# Antibody variants against a Bartonella transglycosylase SLT domain-containing protein

Target sequence: MPESFLERVAMIESKGNPNARNSKSSAGGLYQFLDSTAKQYQLNNKFDPFQATDAMARLTKNNMRYLATALGREPSQAELYLAHQQGPAGAVKLSKIPM

Starting antibody Fv: VH: EVQLVQSGAEVKKPGASVKVSCKASGYTFTSYMMHWVRQAPGQGLEWIGGIFPIVGFAKYRRKFQGRVTMTADTSTSTVYMELSSLRSEDTAVYYCTRESPYSSPYALDYWGQGTLVTVSS VL: DVQVTQSPSSLSASVGDRVTITCRSSQSLLSKFFGNLLSWYLHKPGKAPQLLIYGASNRFSGVPDRFSGSGSGTDFTLTISSLQPEDFATYYCLQLLLPPLTFGQGTKVEIK

Here is the predicted structure of the unmutated complex.
């Protein structure tokens, strides 16, 4: 339910532009979904901001459960963003790096 | 309409393995964690483990670690639970169940019909 | 591991009675993001469990309004305001904050 988190990710990834495209990958739309990730979340049109936001909410909640399960605690928003950026397994590995 | 349809009842001998399937329909399969819960005769509900179908990561209750494997087949929207080295105390009804939608707090909102596994010597 | 304990283990009641079941957690179930991660289920022999209440107090779709949940943190209550014939069943609470997911031991509600 972190709507402010989804708004923050949209600003980081596309500056809020639902038509944003990445010239070096399939990343596109409001949250810069790759085609493979869009397929995994059955996102038919990643450039539709309503479909993209729904898929991003589902991805975010899956990442929260994955992180909580792997870490034994609820994640921070920074860890949650890292899971969007690096995948949830990658976020777990980076979260375990000692100080 | 969300449905979780499980494979049929099984009768096994001690030491054997069983693999129960759970076919999902009516929702975006890869977007929801799936869990397995059992009830032995005269006992309460017991969580066995859960799997994230999108990445294949599974977590198991400690007492089942080493004997249980959960997998997901995204092409058929089916999850599997395999329990090996069966004992008589593994006799139970086994349920698959889905975590709730992302607009609300987590819960187990839809359940399969259950699969009776009987382990007898 | 997070443990949850239900009280009572069983009770006898008549149609029309108010029934109260409690669930106590060994640690707070209050999530940073989702409120209290406690849910209530109804289970009848030969049937799959049915979700009644999620997030401690929200009725699931199609659940009659005689079912209500309350509580926060470690102490939670399921109330059935006027027991109906179809409500004789075993009730379970479940914590979903952290794995392993843990059910209460169950409360069997029997006809008096």
């Amino acid at each position: 339910m972190p709507e402010s988190f989804l708004e923050r990710v949209a600003m980081i990834e596309s500056k809020g532009n639902p038509n944003a495209r990445n010239s070096k990958s399939s990343a596109g739309g409001l949250y810069q979904f790759l085609d493979s990730t869009a397929k995994q979340y059955q996102l038919n049109n990643k450039f539709d901001p309503f479909q993209a936001t729904d898929a991003m909410a589902r991805l975010t909640k899956n990442n929260m459960r994955y992180l909580a399960t792997a870490l034994g605690r609820e994640p921070s928003q920074a860890e949650l963003y890292l899971a969007h950026q690096q995948g949830p397994a990658g976020a777990v590995k980076l979260s375990k790096i000692p100080m | 309409e969300v449905q979780l349809v499980q494979s049929g009842a099984e009768v096994k001998k001690p030491g054997a393995s069983v693999k129960v399937s759970c076919k999902a329909s009516g929702y975006t399969f890869t977007s929801y964690m799936m869990h397995w819960v059992r009830q032995a005769p005269g006992q309460g509900l017991e969580w066995i483990g859960g799997i994230f179908p999108i990445v294949g990561f599974a977590k198991y209750r400690r007492k089942f670690q080493g004997r249980v494997t959960m997998t997901a087949d995204t092409s058929t929207s089916t999850v599997y639970m395999e329990l090996s080295s069966l004992r008589s105390e593994d006799t139970a009804v086994y349920y698959c169940t889905r975590e709730s939608p992302y607009s609300s707090p987590y819960a187990l909102d839809y359940w399969g019909q259950g699969t009776l596994v009987t382990v007898s010597s | 591991d997070v443990q949850v304990t239900q009280s009572p283990s069983s009770l006898s009641a008549s149609v029309g009675d108010r029934v109260t079941i409690t669930c106590r957690s060994s640690q707070s179930l209050l999530s940073k993001f989702f409120g209290n991660l406690l849910s209530w289920y109804l289970h009848k022999p030969g049937k799959a469990p049915q979700l009644l209440i999620y997030g401690a107090s929200n009725r699931f779709s199609g659940v009659p309004d005689r079912f209500s949940g309350s509580g926060s943190g470690t102490d939670f209550t399921l109330t059935i305001s006027s027991l109906q014939p179809e409500d004789f069943a075993t009730y379970y609470c479940l914590q979903l904050l952290l794995p392993p997911l843990t059910f209460g031991q169950g409360t069997k509600v029997e006809i008096k």

The site on this Bartonella protein centres on a helical stretch from target Arg58 to Ala70, followed by a loop carrying Glu74, with Gln40 to Gln42 alongside. Numbering is sequential along each chain. All structures and binding changes described here are computed predictions, not experimental observations. Each candidate is compared with the parent sequence, the best design up to that point.

## 1. Heavy-chain Phe57Ile

Problem: Can isoleucine stand in for this CDR-H2 ring?

Solution: Predicted affinity is lower. Heavy-chain Phe57 rests against target Tyr66, Thr69 and Ala70, a surface that may need a flat ring. The candidate cannot be placed reliably, so its contacts are unknown.

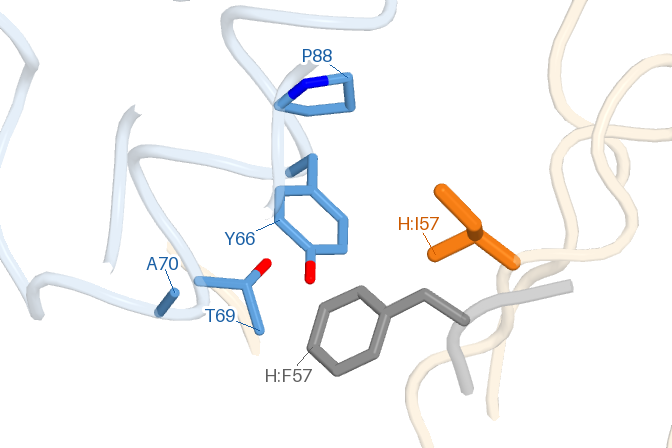
Heavy-chain Phe57Ile, old side chain gray and new orange, with target Tyr66, Thr69 and Ala70 in blue. Each close-up shows one of several predicted models, with close polar atoms joined by dashes; the text follows the consensus of the predictions, so the two can differ.

## 2. Heavy-chain Ser31Gly and Phe52Leu

Problem: What do smaller residues do in CDR-H1 and CDR-H2?

Solution: Predicted affinity is about unchanged, and the parent sequence stays. Glycine loses the hydrogen bond to target Arg58, while leucine keeps target Tyr66 but trades Arg65 and Thr69 for Asn62. A new salt bridge from heavy-chain Glu99 to target Lys61 may help offset the losses.

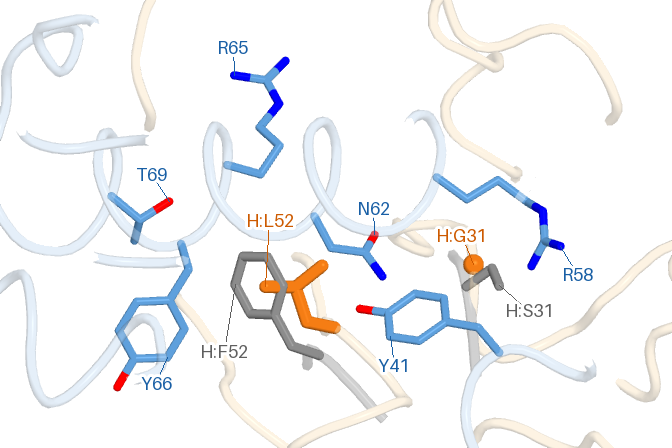
Heavy-chain Ser31Gly and Phe52Leu with target Arg58, Asn62 and Tyr66.

## 3. Light-chain Phe34Gln and Leu98Ile

Problem: How does an amide in CDR-L1 fare alongside altered branching in CDR-L3?

Solution: Predicted affinity is higher, and this becomes the parent sequence. Phenylalanine lies against target Met1, Lys61 and Met64, whereas glutamine only grazes Met1. Isoleucine retains target Gly72 and Arg73. Neighbouring light-chain Phe33 now reaches target Pro75, suggesting that CDR-L1 settles better, though neither replacement can be credited alone.

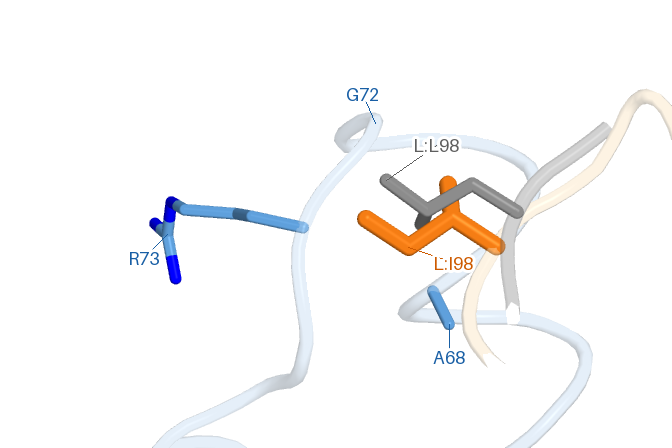
Light-chain Leu98Ile with target Gly72 and Arg73.

## 4. Light-chain Ser31Lys and Leu96Thr

Problem: What follows from adding a positive charge and a small polar residue?

Solution: Predicted affinity is far lower. In the parent sequence, the serine hydrogen-bonds to target Glu74 and the leucine backbone to Arg65. Lysine may be too long to take over serine's bond despite its complementary charge, but there is no dependable structure to check.

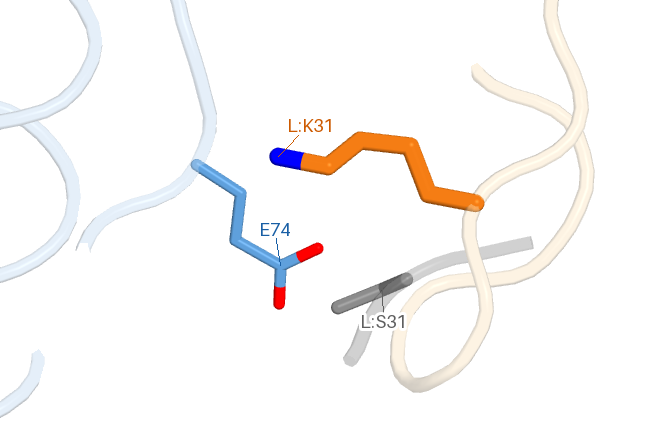
Light-chain Ser31Lys with target Glu74.

## 5. Heavy-chain Ser31Phe and light-chain Leu97Gln

Problem: Does the site suit a ring in CDR-H1 and an amide in CDR-L3?

Solution: The pair gives lower predicted affinity. Phenylalanine meets target Tyr41 and Gln42 but loses serine's hydrogen bonds to Arg58 and Asn62. Glutamine keeps the backbone bond to target Arg65 but lacks leucine's contact with Glu74. Either loss could matter.

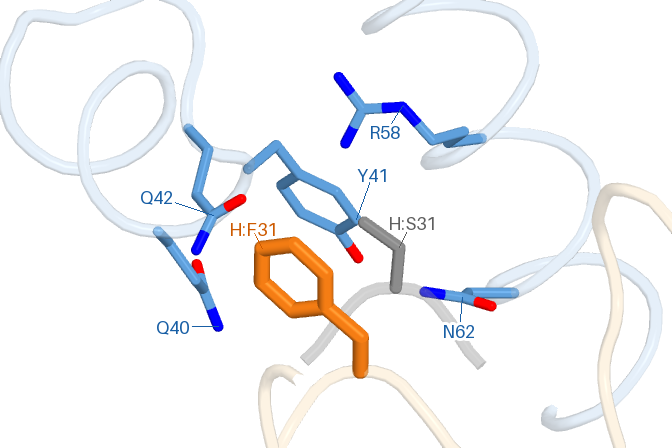
Heavy-chain Ser31Phe with target Tyr41, Gln42 and Arg58.

## 6. Heavy-chain Ser31Gly and light-chain Phe33Asp

Problem: What if glycine accompanies an acid in CDR-L1?

Solution: Predicted affinity comes out lower. The phenylalanine touches target Pro2, Met64, Pro75 and Leu80, while aspartate keeps only Pro2. A charge probably suits this nonpolar patch poorly, although glycine also gives up serine's hydrogen bonds.

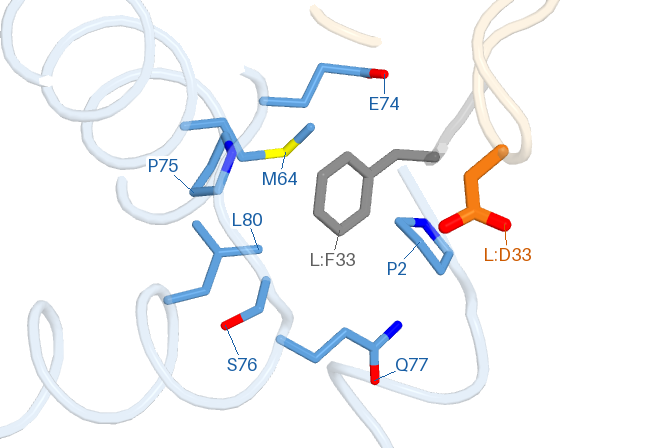
Light-chain Phe33Asp with target Pro2, Met64, Pro75 and Leu80.

## 7. Heavy-chain Thr28Leu

Problem: Does this CDR-H1 position need a hydroxyl?

Solution: Predicted affinity holds about level, so the parent sequence stays. Threonine contacts target Tyr41 and Gln42, and leucine only Gln42, suggesting a tolerant position.

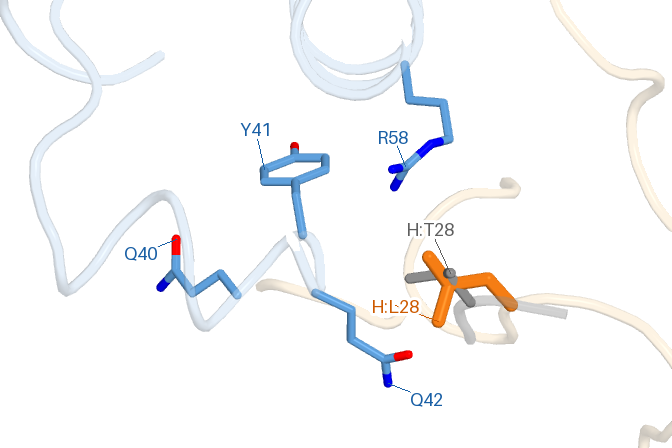
Heavy-chain Thr28Leu with target Tyr41 and Gln42.

## 8. Heavy-chain Tyr32Thr

Problem: How much does this CDR-H1 ring contribute?

Solution: Predicted affinity is much the same, and the replacement is not kept. Tyrosine only brushes target Arg58 and Asn62, so little seems lost when threonine makes no lasting contact.

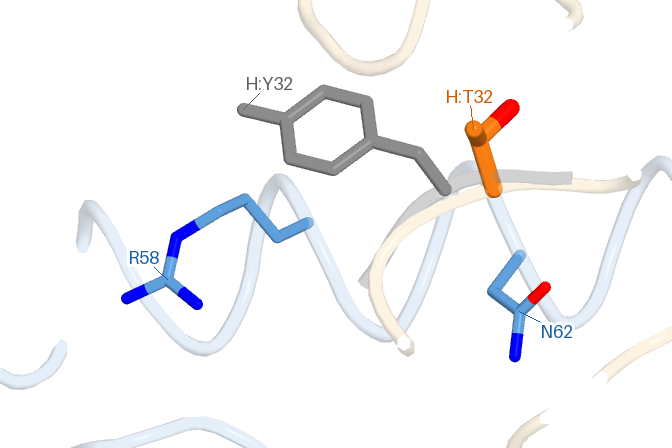
Heavy-chain Tyr32Thr with target Arg58 and Asn62.

## 9. Heavy-chain Tyr32Ala and Glu99Ile

Problem: What happens when both that ring and a CDR-H3 charge go?

Solution: The result is far lower predicted affinity, with no trustworthy placement. In the parent sequence, the glutamate forms salt bridges with target Lys61 and Arg65, which isoleucine cannot make. Since candidate 8 tolerates losing the ring, the missing charge is the likelier cause.

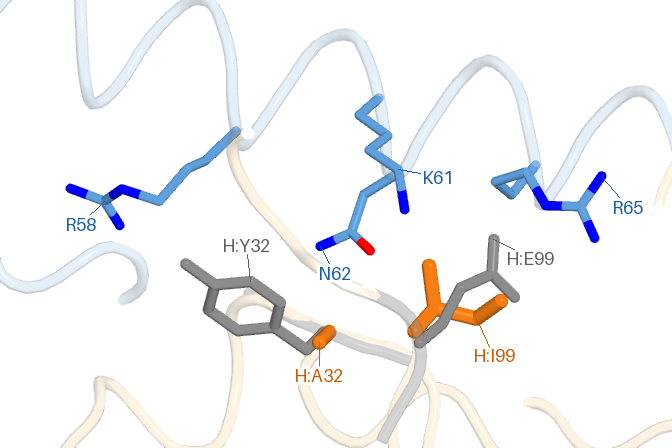
Heavy-chain Tyr32Ala and Glu99Ile, overlaid on the parent sequence's pose, with target Arg58, Lys61 and Arg65.

## 10. Heavy-chain Phe57Leu and light-chain Gln34Phe

Problem: What comes of removing one ring and restoring another?

Solution: Together they lower predicted affinity. Leucine loses target Tyr66, Thr69 and Ala70, and heavy-chain Phe52 shifts from target Arg65, Tyr66 and Thr69 to Arg58 and Asn62. The restored phenylalanine touches target Met1 and Pro2. Disturbed CDR-H2 packing would fit candidate 1, but the reversal may contribute too.

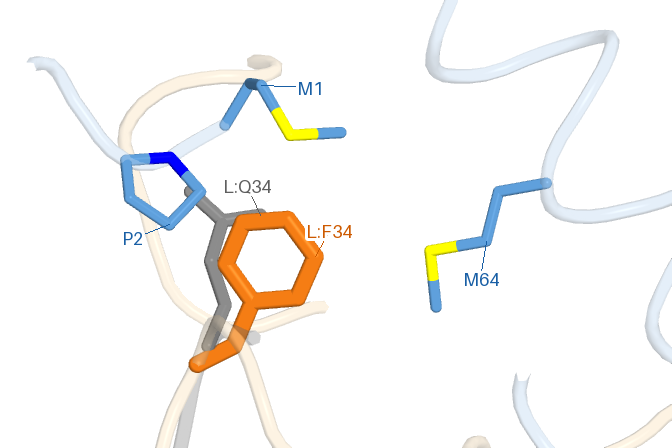
Light-chain Gln34Phe with target Met1, Pro2 and Met64.

## 11. Heavy-chain Pro101Trp and light-chain Leu97Trp

Problem: How do CDR-H3 and CDR-L3 respond to tryptophan?

Solution: Predicted affinity is much lower. In the parent sequence, the proline skims target Lys61, while the leucine contacts Glu74 and bonds through its backbone to Arg65. The bulky rings may crowd the interface, though the modelled complex is too uncertain to show it.

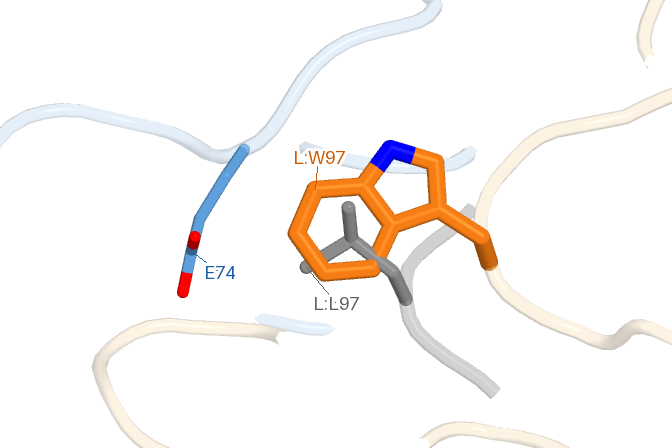
Light-chain Leu97Trp with target Glu74.

## 12. Heavy-chain Ile54Tyr and light-chain Pro99Glu

Problem: What do extra polar groups bring to CDR-H2 and CDR-L3?

Solution: They bring lower predicted affinity. Glutamate adds a hydrogen bond to target Thr69, but light-chain Leu97 loses its backbone bond to target Arg65, perhaps because proline shapes that loop. Tyrosine keeps isoleucine's contact with target Gln40 and loses Tyr41.

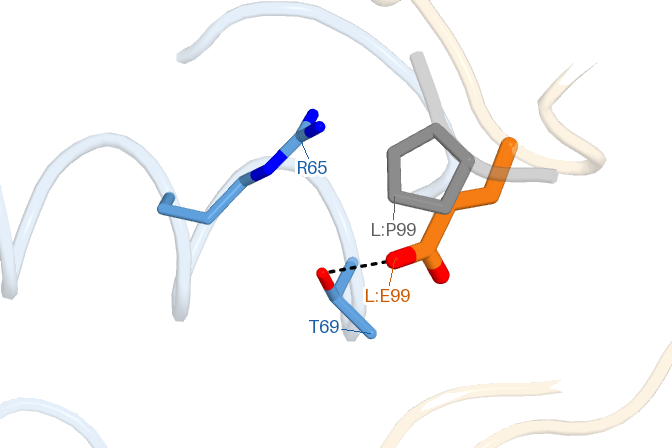
Light-chain Pro99Glu with target Arg65 and Thr69.

## 13. Heavy-chain Ser31Trp and light-chain Leu30Arg

Problem: How do larger residues fare in each chain's first CDR?

Solution: Predicted affinity hardly moves, and the parent sequence stays. Tryptophan loses serine's hydrogen bonds but bonds to the backbone of target Gln40 and covers Tyr41, Gln42 and Arg58, plausibly an even trade. Arginine, like leucine, scarcely reaches target Glu74.

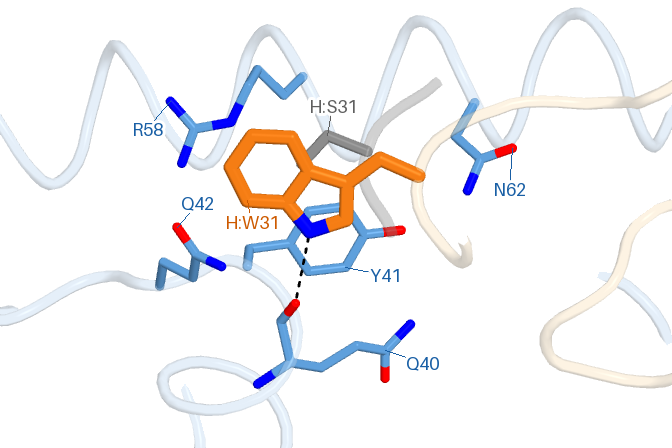
Heavy-chain Ser31Trp with target Gln40, Tyr41, Gln42 and Arg58.

## 14. Heavy-chain Pro101Val and light-chain Phe33Tyr

Problem: What do valine in CDR-H3 and an added hydroxyl in CDR-L1 change?

Solution: Predicted affinity is higher, and both enter the parent sequence. Valine sits against target Lys61 and Asn62, where proline only skims Lys61. Tyrosine preserves the ring's nonpolar contacts, adds target Met1 and Gln77, and hydrogen-bonds to the backbone of Pro75 and Gln77. Both replacements may help, but their shares are not separated.

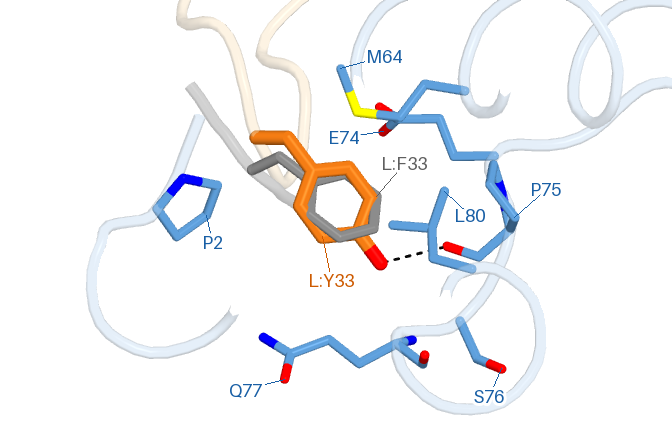
Light-chain Phe33Tyr with target Met64, Pro75, Gln77 and Leu80.

## 15. Heavy-chain Thr28Tyr and Phe57Trp

Problem: Does more aromatic surface suit the heavy chain?

Solution: This candidate has lower predicted affinity. Tyrosine contacts target Gln42 more fully than threonine does, and tryptophan meets the same target residues as phenylalanine. These contacts do not explain the drop.

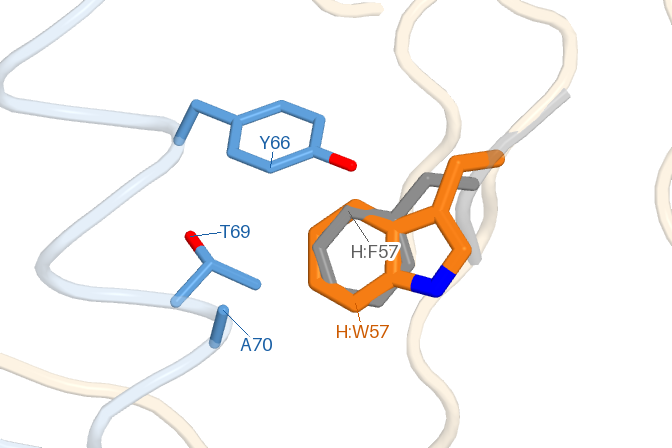
Heavy-chain Phe57Trp with target Tyr66, Thr69 and Ala70.

## 16. Heavy-chain Val55Asp

Problem: How does an acid fare among the nonpolar residues of CDR-H2?

Solution: It yields higher predicted affinity and is kept. Valine hardly reaches target Tyr66, whereas aspartate lies against it and forms a hydrogen bond, probably because a carboxylate pairs well with the tyrosine hydroxyl. Heavy-chain Ser31 also gains a bond to the backbone of target Gln40.

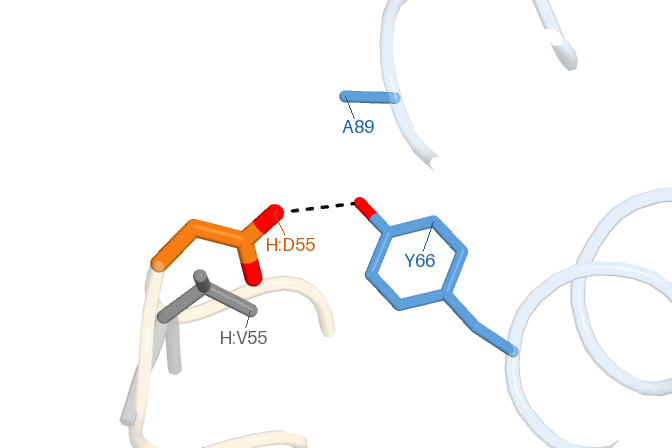
Heavy-chain Val55Asp with target Tyr66 and Ala89.

## The resulting design

Candidate 16 is the best overall, with far higher predicted affinity than the start. It carries heavy-chain Val55Asp and Pro101Val with light-chain Phe33Tyr, Phe34Gln and Leu98Ile.

Final sequence: VH: EVQLVQSGAEVKKPGASVKVSCKASGYTFTSYMMHWVRQAPGQGLEWIGGIFPIDGFAKYRRKFQGRVTMTADTSTSTVYMELSSLRSEDTAVYYCTRESVYSSPYALDYWGQGTLVTVSS VL: DVQVTQSPSSLSASVGDRVTITCRSSQSLLSKYQGNLLSWYLHKPGKAPQLLIYGASNRFSGVPDRFSGSGSGTDFTLTISSLQPEDFATYYCLQLLIPPLTFGQGTKVEIK

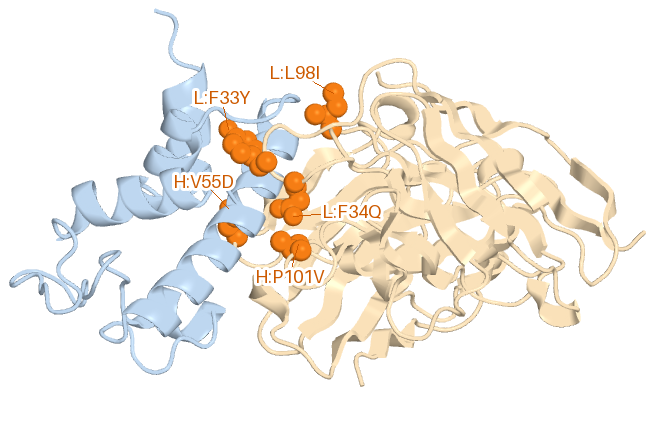
The final complex, target pale blue and antibody pale orange, with side chains that differ from the start as orange spheres.

## What this target wants

Along the target helix, the predictions favor phenylalanine at heavy-chain 57 and aspartate at heavy-chain 55, both against target Tyr66. They also favor an acid at heavy-chain 99 facing target Arg65, and a compact nonpolar residue at heavy-chain 101.

In the light chain, they favor tyrosine at 33, which combines nonpolar packing with bonds to the target backbone, and glutamine beside it at 34. Light-chain Ser31 supplies a short hydrogen-bonding group for target Glu74, while nonpolar residues at light-chain 96 to 99 meet the target helix and loop. Apart from heavy-chain 55 and 57, these preferences rest on paired replacements.

Heavy-chain 28, 31 and 32 appear to tolerate some variation. The predictions argue against aliphatic residues at heavy-chain 57 and, less directly, against tryptophan there, losing the acid at heavy-chain 99, charges at light-chain 31, 33 or 99, and tryptophans together at heavy-chain 101 and light-chain 97.